Our target is the twitching motility protein PilT from Myxococcia, possibly just one domain of it: MRLLLDTHAALWAVSEPDALSVSAREAIVGAEEIRLSVVSPWELVIKSALGKLVLHRTVEDIWRELEREFAAQTLAVTLAHVLEVGRLAPHHGDPFDRLLIAQARVEGLTMVTRDRVFADYGVVVVRA

We begin with this nanobody: EVQLVESGGGLVQAGGSLRLSCVASGITVSRNILAWYRQPPGNERDWVATIYGDLAVHADSVKGRFTVSRDNAKNTLYLQMNSLEPEDTATYYCWDRNSRIWGQGTLVTVSS

Folding the sequences together gives this model.
Amino acid sequence: MRLLLDTHAALWAVSEPDALSVSAREAIVGAEEIRLSVVSPWELVIKSALGKLVLHRTVEDIWRELEREFAAQTLAVTLAHVLEVGRLAPHHGDPFDRLLIAQARVEGLTMVTRDRVFADYGVVVVRA
Amino acid sequence: EVQLVESGGGLVQAGGSLRLSCVASGITVSRNILAWYRQPPGNERDWVATIYGDLAVHADSVKGRFTVSRDNAKNTLYLQMNSLEPEDTATYYCWDRNSRIWGQGTLVTVSS
């Protein structure tokens, strides 16, 4: 499988791996490719700066560990990803999640997430 | 330079066993995420098993029959294959996720 981790799944993978489901942990270990969208550290930086999230490590340290421990590759945002957001049904209001969904659709990636709504957009989901 | 060299393939009868080896250089097998893949004749490459740290995961098609392991002193990855079936006939590849390097493969043929 080629995986895209959502923001919370990425955090749990390095900070609290026992919070991940067995299937998510096995999928992460057995994946051919693990992608980490730049959308996720952007979300963390914003939410931390706004006081909406408390992190015990810097966002940079978290991401470097993910790249090192899981051989994960950063996924940049492209114009194709941005335009795909406009093709999504308007059910979901979170712009970070909408862009992650769009990236997963364009790149043909399976999402690792706890949010069931992602499957409503035609993305294959492994439940975190 | 990263190199992965598989060996141990051959012809075996159904129900038999075989152990594949993958000797690594340029990486440390205890630190990397290492996997076995297989490509049946005329088919796409399929994931078989992955090992990272103390965690080993196997594809459902081989669970209970195949076991991935490693020997850190020899810098070698193994695949123990038991209860072999003709459907297990494939070229078996060692793969390192960290460097993204493939071995050249070893052919396993299971006859009925």

The complexes we will look at are models, and every binding outcome is a prediction drawn from them, not a measurement. Residues are numbered sequentially along each chain, without an antibody numbering scheme.

Let's see how the nanobody sits. Its CDR2 residues Thr50, Leu55 and Val57 gather around Val29 in a target helix, with framework Trp47 against the neighboring Gly30. At a second target helix, the binder's Tyr52 hydrogen-bonds to Glu69, and Ile33 of CDR1 rests on Phe70. From CDR3, Arg97 hydrogen-bonds to the target backbone at Ile28, Ala31 and Phe70. Beside it, Trp95 meets the target's Glu32, Asn98 touches its Ala71, and Arg100 hydrogen-bonds to its Gln73.

Each step makes substitutions in the nanobody and is compared with the running best, initially this design.

## Step 1: Position 52

We start with p.Tyr52Phe, which ranks far lower. Tyrosine hydrogen-bonds to both the side chain and the backbone of the target's Glu69. Phenylalanine keeps the ring but lacks the hydroxyl, and the model can no longer place the binder reliably. I infer that a polar link to Glu69 matters here.

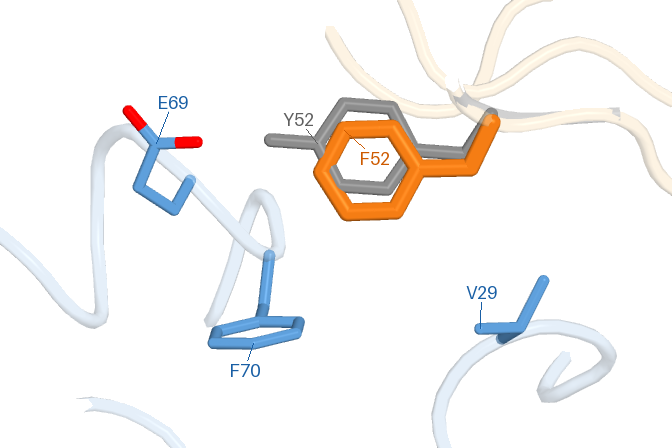
The p.Tyr52Phe variant laid onto the earlier pose near target Val29, Glu69 and Phe70, with the old side chain gray, the new one orange and target residues blue. Here and below, any dashes link polar atoms that lie close in one sampled model; the description keeps to bonds found in a majority of the models.

## Step 2: Position 55

Next, p.Leu55Glu is computed to be favorable. Leucine simply lies against the target's Val29. Glutamate keeps that contact and adds a salt bridge to Arg25 on the same helix, a plausible source of the gain. This becomes the running best.

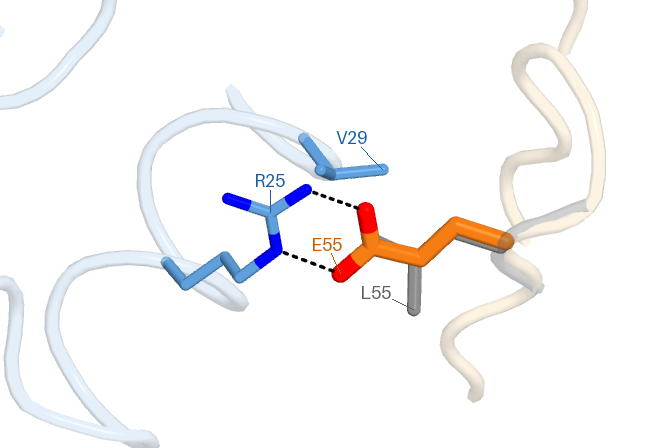
Here is p.Leu55Glu beside target Arg25 and Val29.

## Step 3: Position 50

The calculation disfavors p.Thr50Asn. Asparagine touches the target's Val29 and Gly30, as threonine does, and even adds a hydrogen bond to the Val29 backbone. The contacts don't explain this result, and we keep threonine.

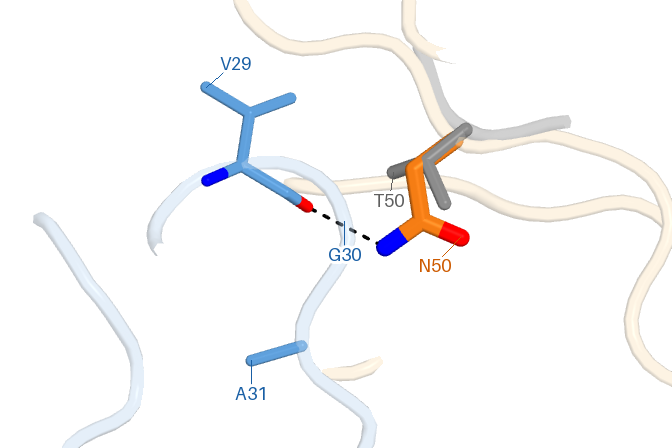
A close-up shows p.Thr50Asn with target Val29, Gly30 and Ala31.

## Step 4: Positions 50 and 98

Together, p.Thr50Val and p.Asn98Leu are expected to hurt badly. Both put hydrocarbon in place of a polar group, one facing the target's Val29 and Gly30, the other its Ala71. No dependable pose emerges, and we cannot say which is responsible.

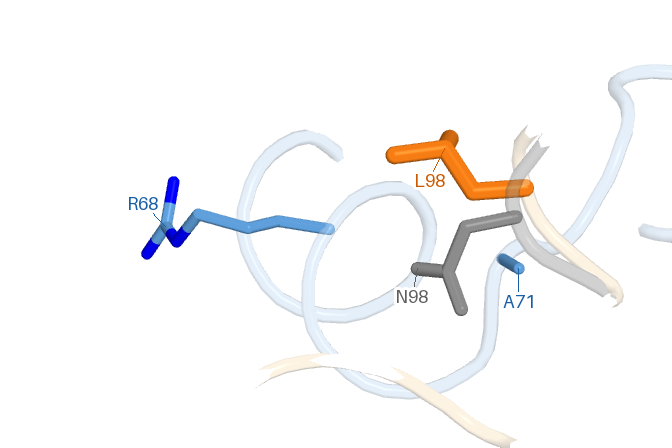
The variant is laid onto the earlier pose, showing p.Asn98Leu near target Arg68 and Ala71.

## Step 5: Positions 33 and 97

With p.Ile33Met and p.Arg97Lys, we expect a much weaker binder. In the running best, Ile33 rests on the target's Phe70, while Arg97 bonds to its backbone at Ile28, Val29, Ala31 and Phe70. The variant's placement is uncertain. Lysine keeps the charge but lacks arginine's broad fan of hydrogen-bond donors, which may matter, though methionine could also contribute.

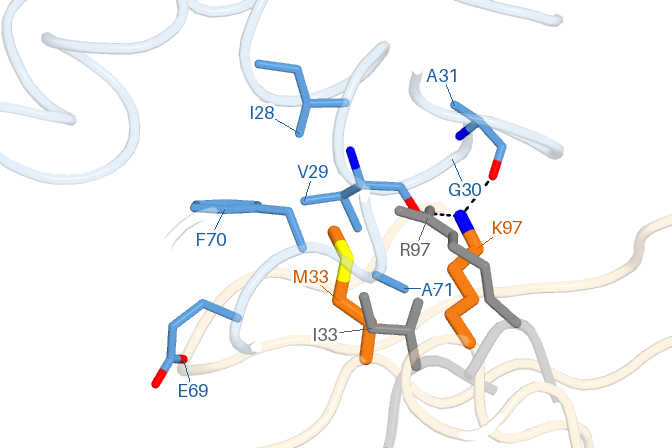
We see p.Arg97Lys and p.Ile33Met amid target Ile28 to Ala31 and Glu69 to Ala71.

## Step 6: Positions 50 and 98

The pair p.Thr50Phe and p.Asn98His ranks far below the running best. Rings replace the compact side chains that meet the target's Val29, Gly30 and Ala71, and the model settles on no clear arrangement. Crowding at position 50 is one possibility, but the pair does not isolate it.

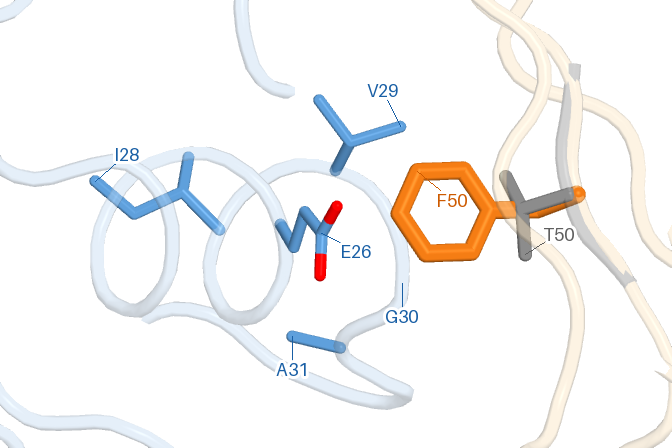
Laid onto the earlier pose, p.Thr50Phe appears with target Glu26 and Ile28 to Ala31.

## Step 7: Positions 52 and 55

Combining p.Tyr52Trp with p.Glu55Asp is computed to be highly unfavorable. Tryptophan removes the hydroxyl that bonds to the target's Glu69, and aspartate shortens the side chain that reaches its Arg25. Either might disturb CDR2, but the pose is too doubtful to tell.

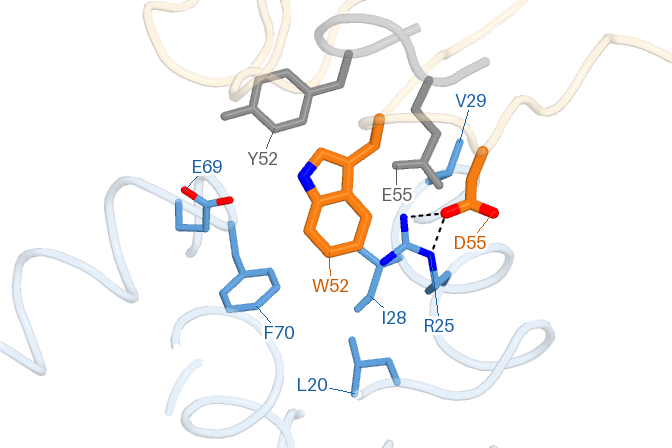
This view shows p.Tyr52Trp and p.Glu55Asp with target Arg25, Val29, Glu69 and Phe70.

## Step 8: Positions 97 and 100

Now take p.Arg97Gly with p.Arg100His, which the calculation strongly disfavors. Glycine has no side chain to make Arg97's bonds to the target backbone, and histidine has less reach toward the target's Gln73. There is no trustworthy pose. I suspect position 97, without being able to separate the two.

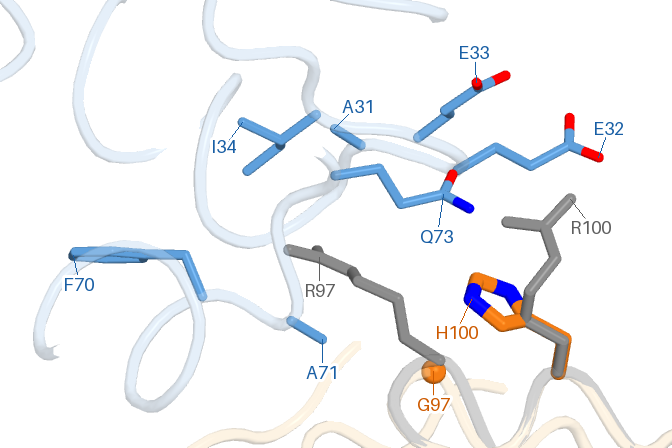
On the earlier pose, p.Arg97Gly and p.Arg100His are shown near target Ala31, Phe70 and Gln73.

## Step 9: Position 33

On its own, p.Ile33Lys is expected to give a far weaker binder. A branched hydrophobic group against the target's Phe70 becomes a flexible, charged one, and the model loses any definite placement. Isoleucine's shape and nonpolar surface probably suit this spot.

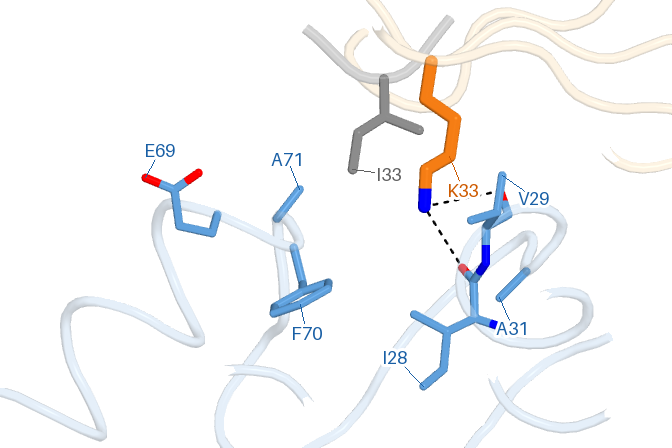
Here p.Ile33Lys is drawn with target Val29, Glu69, Phe70 and their neighbors.

## Step 10: Positions 33 and 100

Making p.Ile33Val and p.Arg100Phe together ranks much lower. Valine offers the target's Phe70 less surface, and phenylalanine's ring cannot replace the hydrogen bond to its Gln73. With the pose unresolved, either loss could be to blame.

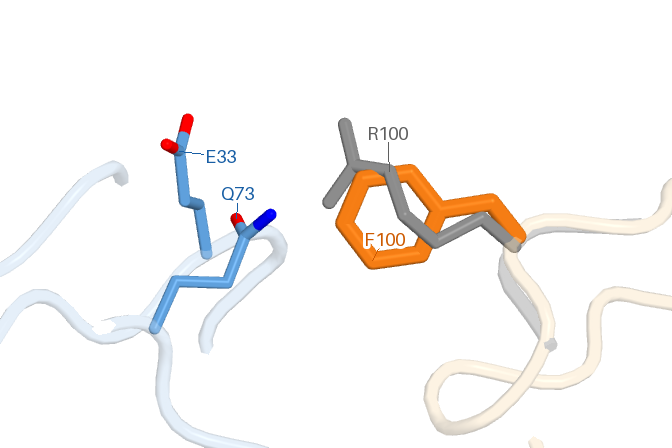
The variant sits on the earlier pose, with p.Arg100Phe near target Glu33 and Gln73.

## Step 11: Position 100

By itself, p.Arg100Met is expected to hurt. Methionine only grazes the target's Gln73, on a strand where arginine makes a hydrogen bond. The binder's Arg97 also loses its bond to the target's Val29 backbone, so the cost may extend across CDR3. The running best still carries only p.Leu55Glu.

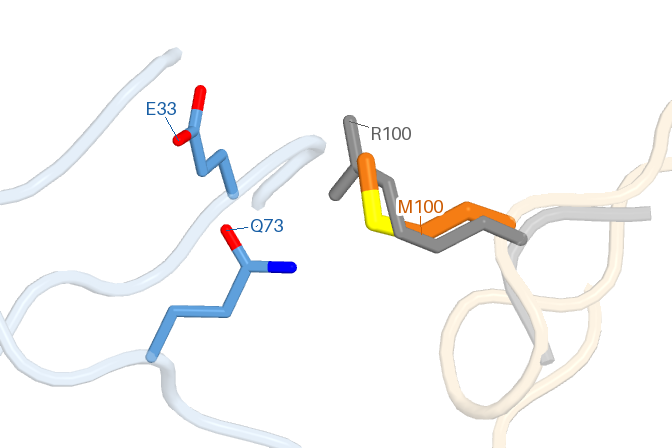
A close-up shows p.Arg100Met beside target Glu33 and Gln73.

## Step 12: Positions 50 and 52

The calculation favors p.Thr50Ser with p.Tyr52Arg. Serine stays against the target's Val29 but lets go of Gly30. Arginine keeps the bond to the target's Glu69 backbone, forms a salt bridge with that residue's side chain, and lies along Val29 and Phe70. Notice that the binder's Glu55 loses its bridge to the target's Arg25. The new charge pairing may outweigh that, although serine could share the credit. We carry both forward.

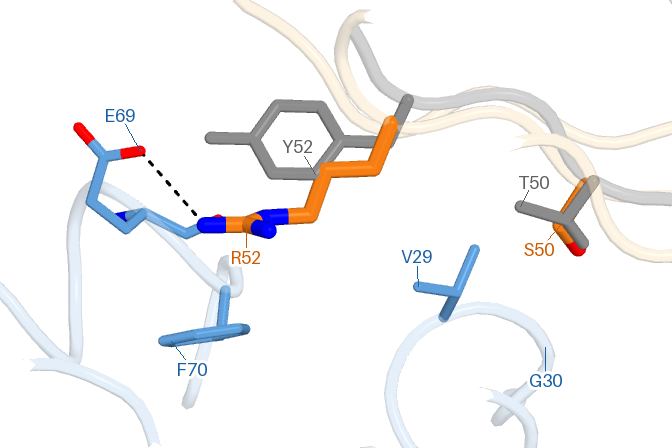
We see p.Tyr52Arg and p.Thr50Ser with target Val29, Gly30, Glu69 and Phe70.

## Step 13: Positions 33 and 55

Adding p.Ile33Tyr and p.Glu55Met is computed to be very unfavorable. Tyrosine brings a bulky ring toward the target's Phe70, methionine removes a charge beside its Val29, and no convincing pose results. This fits a preference for isoleucine at 33 without establishing it.

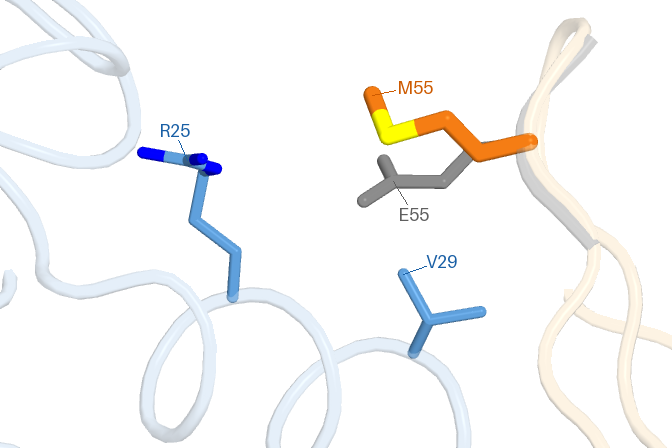
With the variant on the earlier pose, p.Glu55Met appears near target Arg25 and Val29.

## Step 14: Positions 52 and 55

A design with p.Arg52Tyr and p.Glu55Tyr ranks lower. Tyr55 spreads over the target's Arg25, Glu26 and Val29. Tyr52 still hydrogen-bonds to the target's Glu69, but arginine's salt bridge, backbone bond and Phe70 contact are gone. The broader contact at 55 apparently does not compensate, and may carry its own cost.

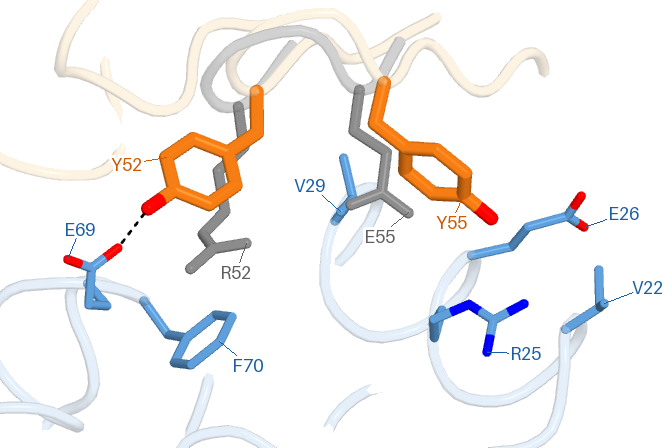
Here are p.Arg52Tyr and p.Glu55Tyr among target Arg25, Glu26, Val29, Glu69 and Phe70.

## Step 15: Positions 53 and 98

With p.Gly53Arg and p.Asn98Arg, the design is expected to be a stronger binder. Glycine has no steady contact, whereas Arg53 forms a salt bridge with the target's Glu69. Arg98 keeps the contact with the target's Ala71, lies against Arg68, and hydrogen-bonds to the backbone of Glu67 and Arg68. Carbonyls at a helix end are often available to such a donor. The binder's Trp47 also gains a bond to the target's Gly30 backbone. Both arginines may contribute, and both join the running best.

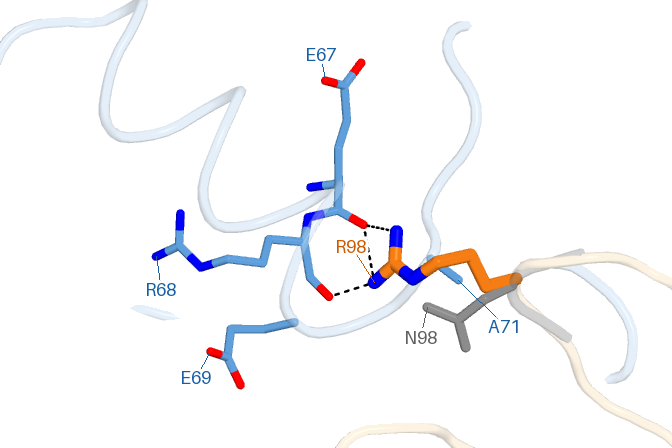
This view shows p.Asn98Arg with target Glu67, Arg68, Glu69 and Ala71.

## Step 16: Positions 50 and 52

Together, p.Ser50Thr and p.Arg52Phe are disfavored by the calculation. Threonine touches the target's Val29, as serine does. Phenylalanine covers its Val29, Glu69 and Phe70 but makes no polar bonds, and the binder's Trp47 loses its new hydrogen bond. Unlike in step 1, a pose survives, perhaps helped by the added arginines. Still, nonpolar contact seems insufficient at 52.

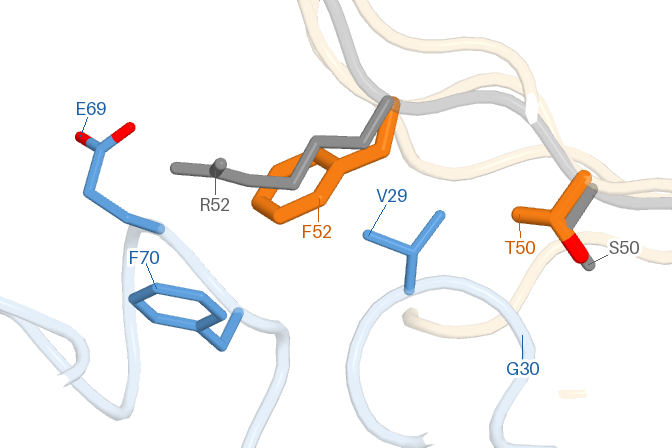
We see p.Arg52Phe and p.Ser50Thr near target Val29, Gly30, Glu69 and Phe70.

## Step 17: Positions 50 and 98

The combination of p.Ser50Thr and p.Arg98Phe is expected to hurt. The binder adopts a different pose. Phe98 lands on the target's Pro17, Arg25, Val29 and Phe70, while Thr50 moves from Val29 to Glu69 and the Arg68 backbone. Arg98's backbone bonds may help hold the previous arrangement, though threonine's part is unresolved.

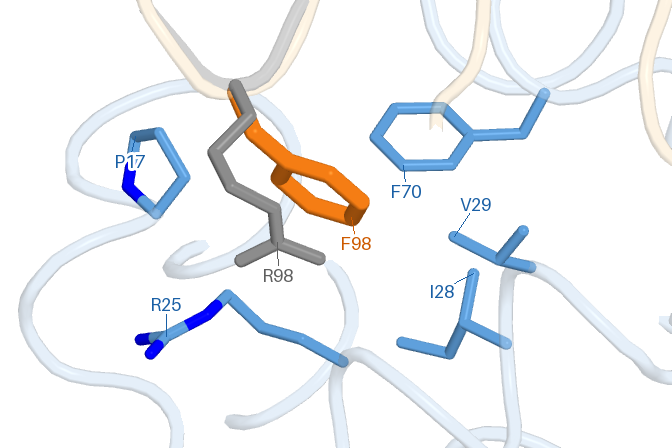
With the old binder laid onto the new pose, p.Arg98Phe is shown near target Pro17, Arg25, Val29 and Phe70.

## Step 18: Positions 55 and 98

Introducing p.Glu55Asp and p.Arg98Gly ranks lower. Aspartate leaves the target's Val29 for a salt bridge with Arg25, and glycine merely brushes the stretch where Arg98 bonds. The pose shifts. The binder's Arg31 pairs with the target's Glu69, but Trp47 leaves the target's Gly30 and Arg52 leaves its Val29. New salt bridges apparently do not make up for the lost contacts.

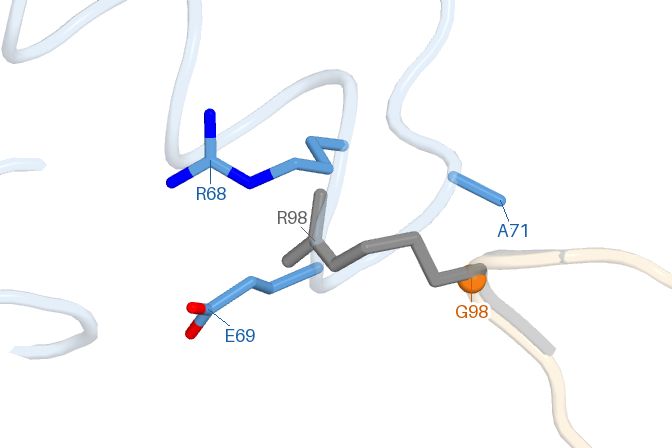
The old binder is laid onto the new pose, showing p.Arg98Gly by target Arg68, Glu69 and Ala71.

## What the target wants

The overall best comes from step 15 and carries p.Thr50Ser, p.Tyr52Arg, p.Gly53Arg, p.Leu55Glu and p.Asn98Arg. It ranks far higher than the start, with a confidently modeled interface: EVQLVESGGGLVQAGGSLRLSCVASGITVSRNILAWYRQPPGNERDWVASIRRDEAVHADSVKGRFTVSRDNAKNTLYLQMNSLEPEDTATYYCWDRRSRIWGQGTLVTVSS

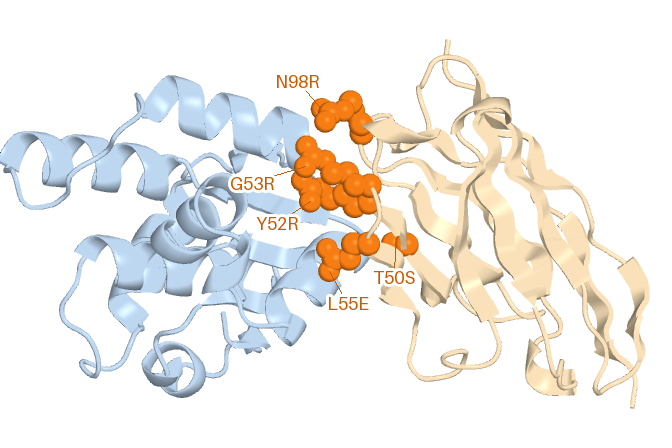
The whole final complex has the target in pale blue, the binder in pale orange, and side chains that differ from the start as orange spheres.

So what do the predictions favor? They favor long, positively charged hydrogen-bond donors: arginines at binder positions 52 and 53 for the target's Glu69, and at 97 and 98 for its backbone. Much of that evidence comes from paired substitutions, so individual contributions remain uncertain.

Around the target's Val29 and Gly30, they favor a small side chain at 50 and glutamate at 55, although its initial salt bridge does not persist. Hydrophobic Ile33 covers the target's Phe70. The binder's Trp47, Val57 and Trp95 complete the interface but are never varied. Arginine is preferred to methionine at 100, even though it is not among the final contacts.

The predictions argue against lysine at 33, asparagine at 50, phenylalanine at 52, and pairs of substitutions that remove Arg97 or Arg98. Above all, they favor pairing charges and bonding to the target backbone while keeping close contact with its Val29 and Phe70.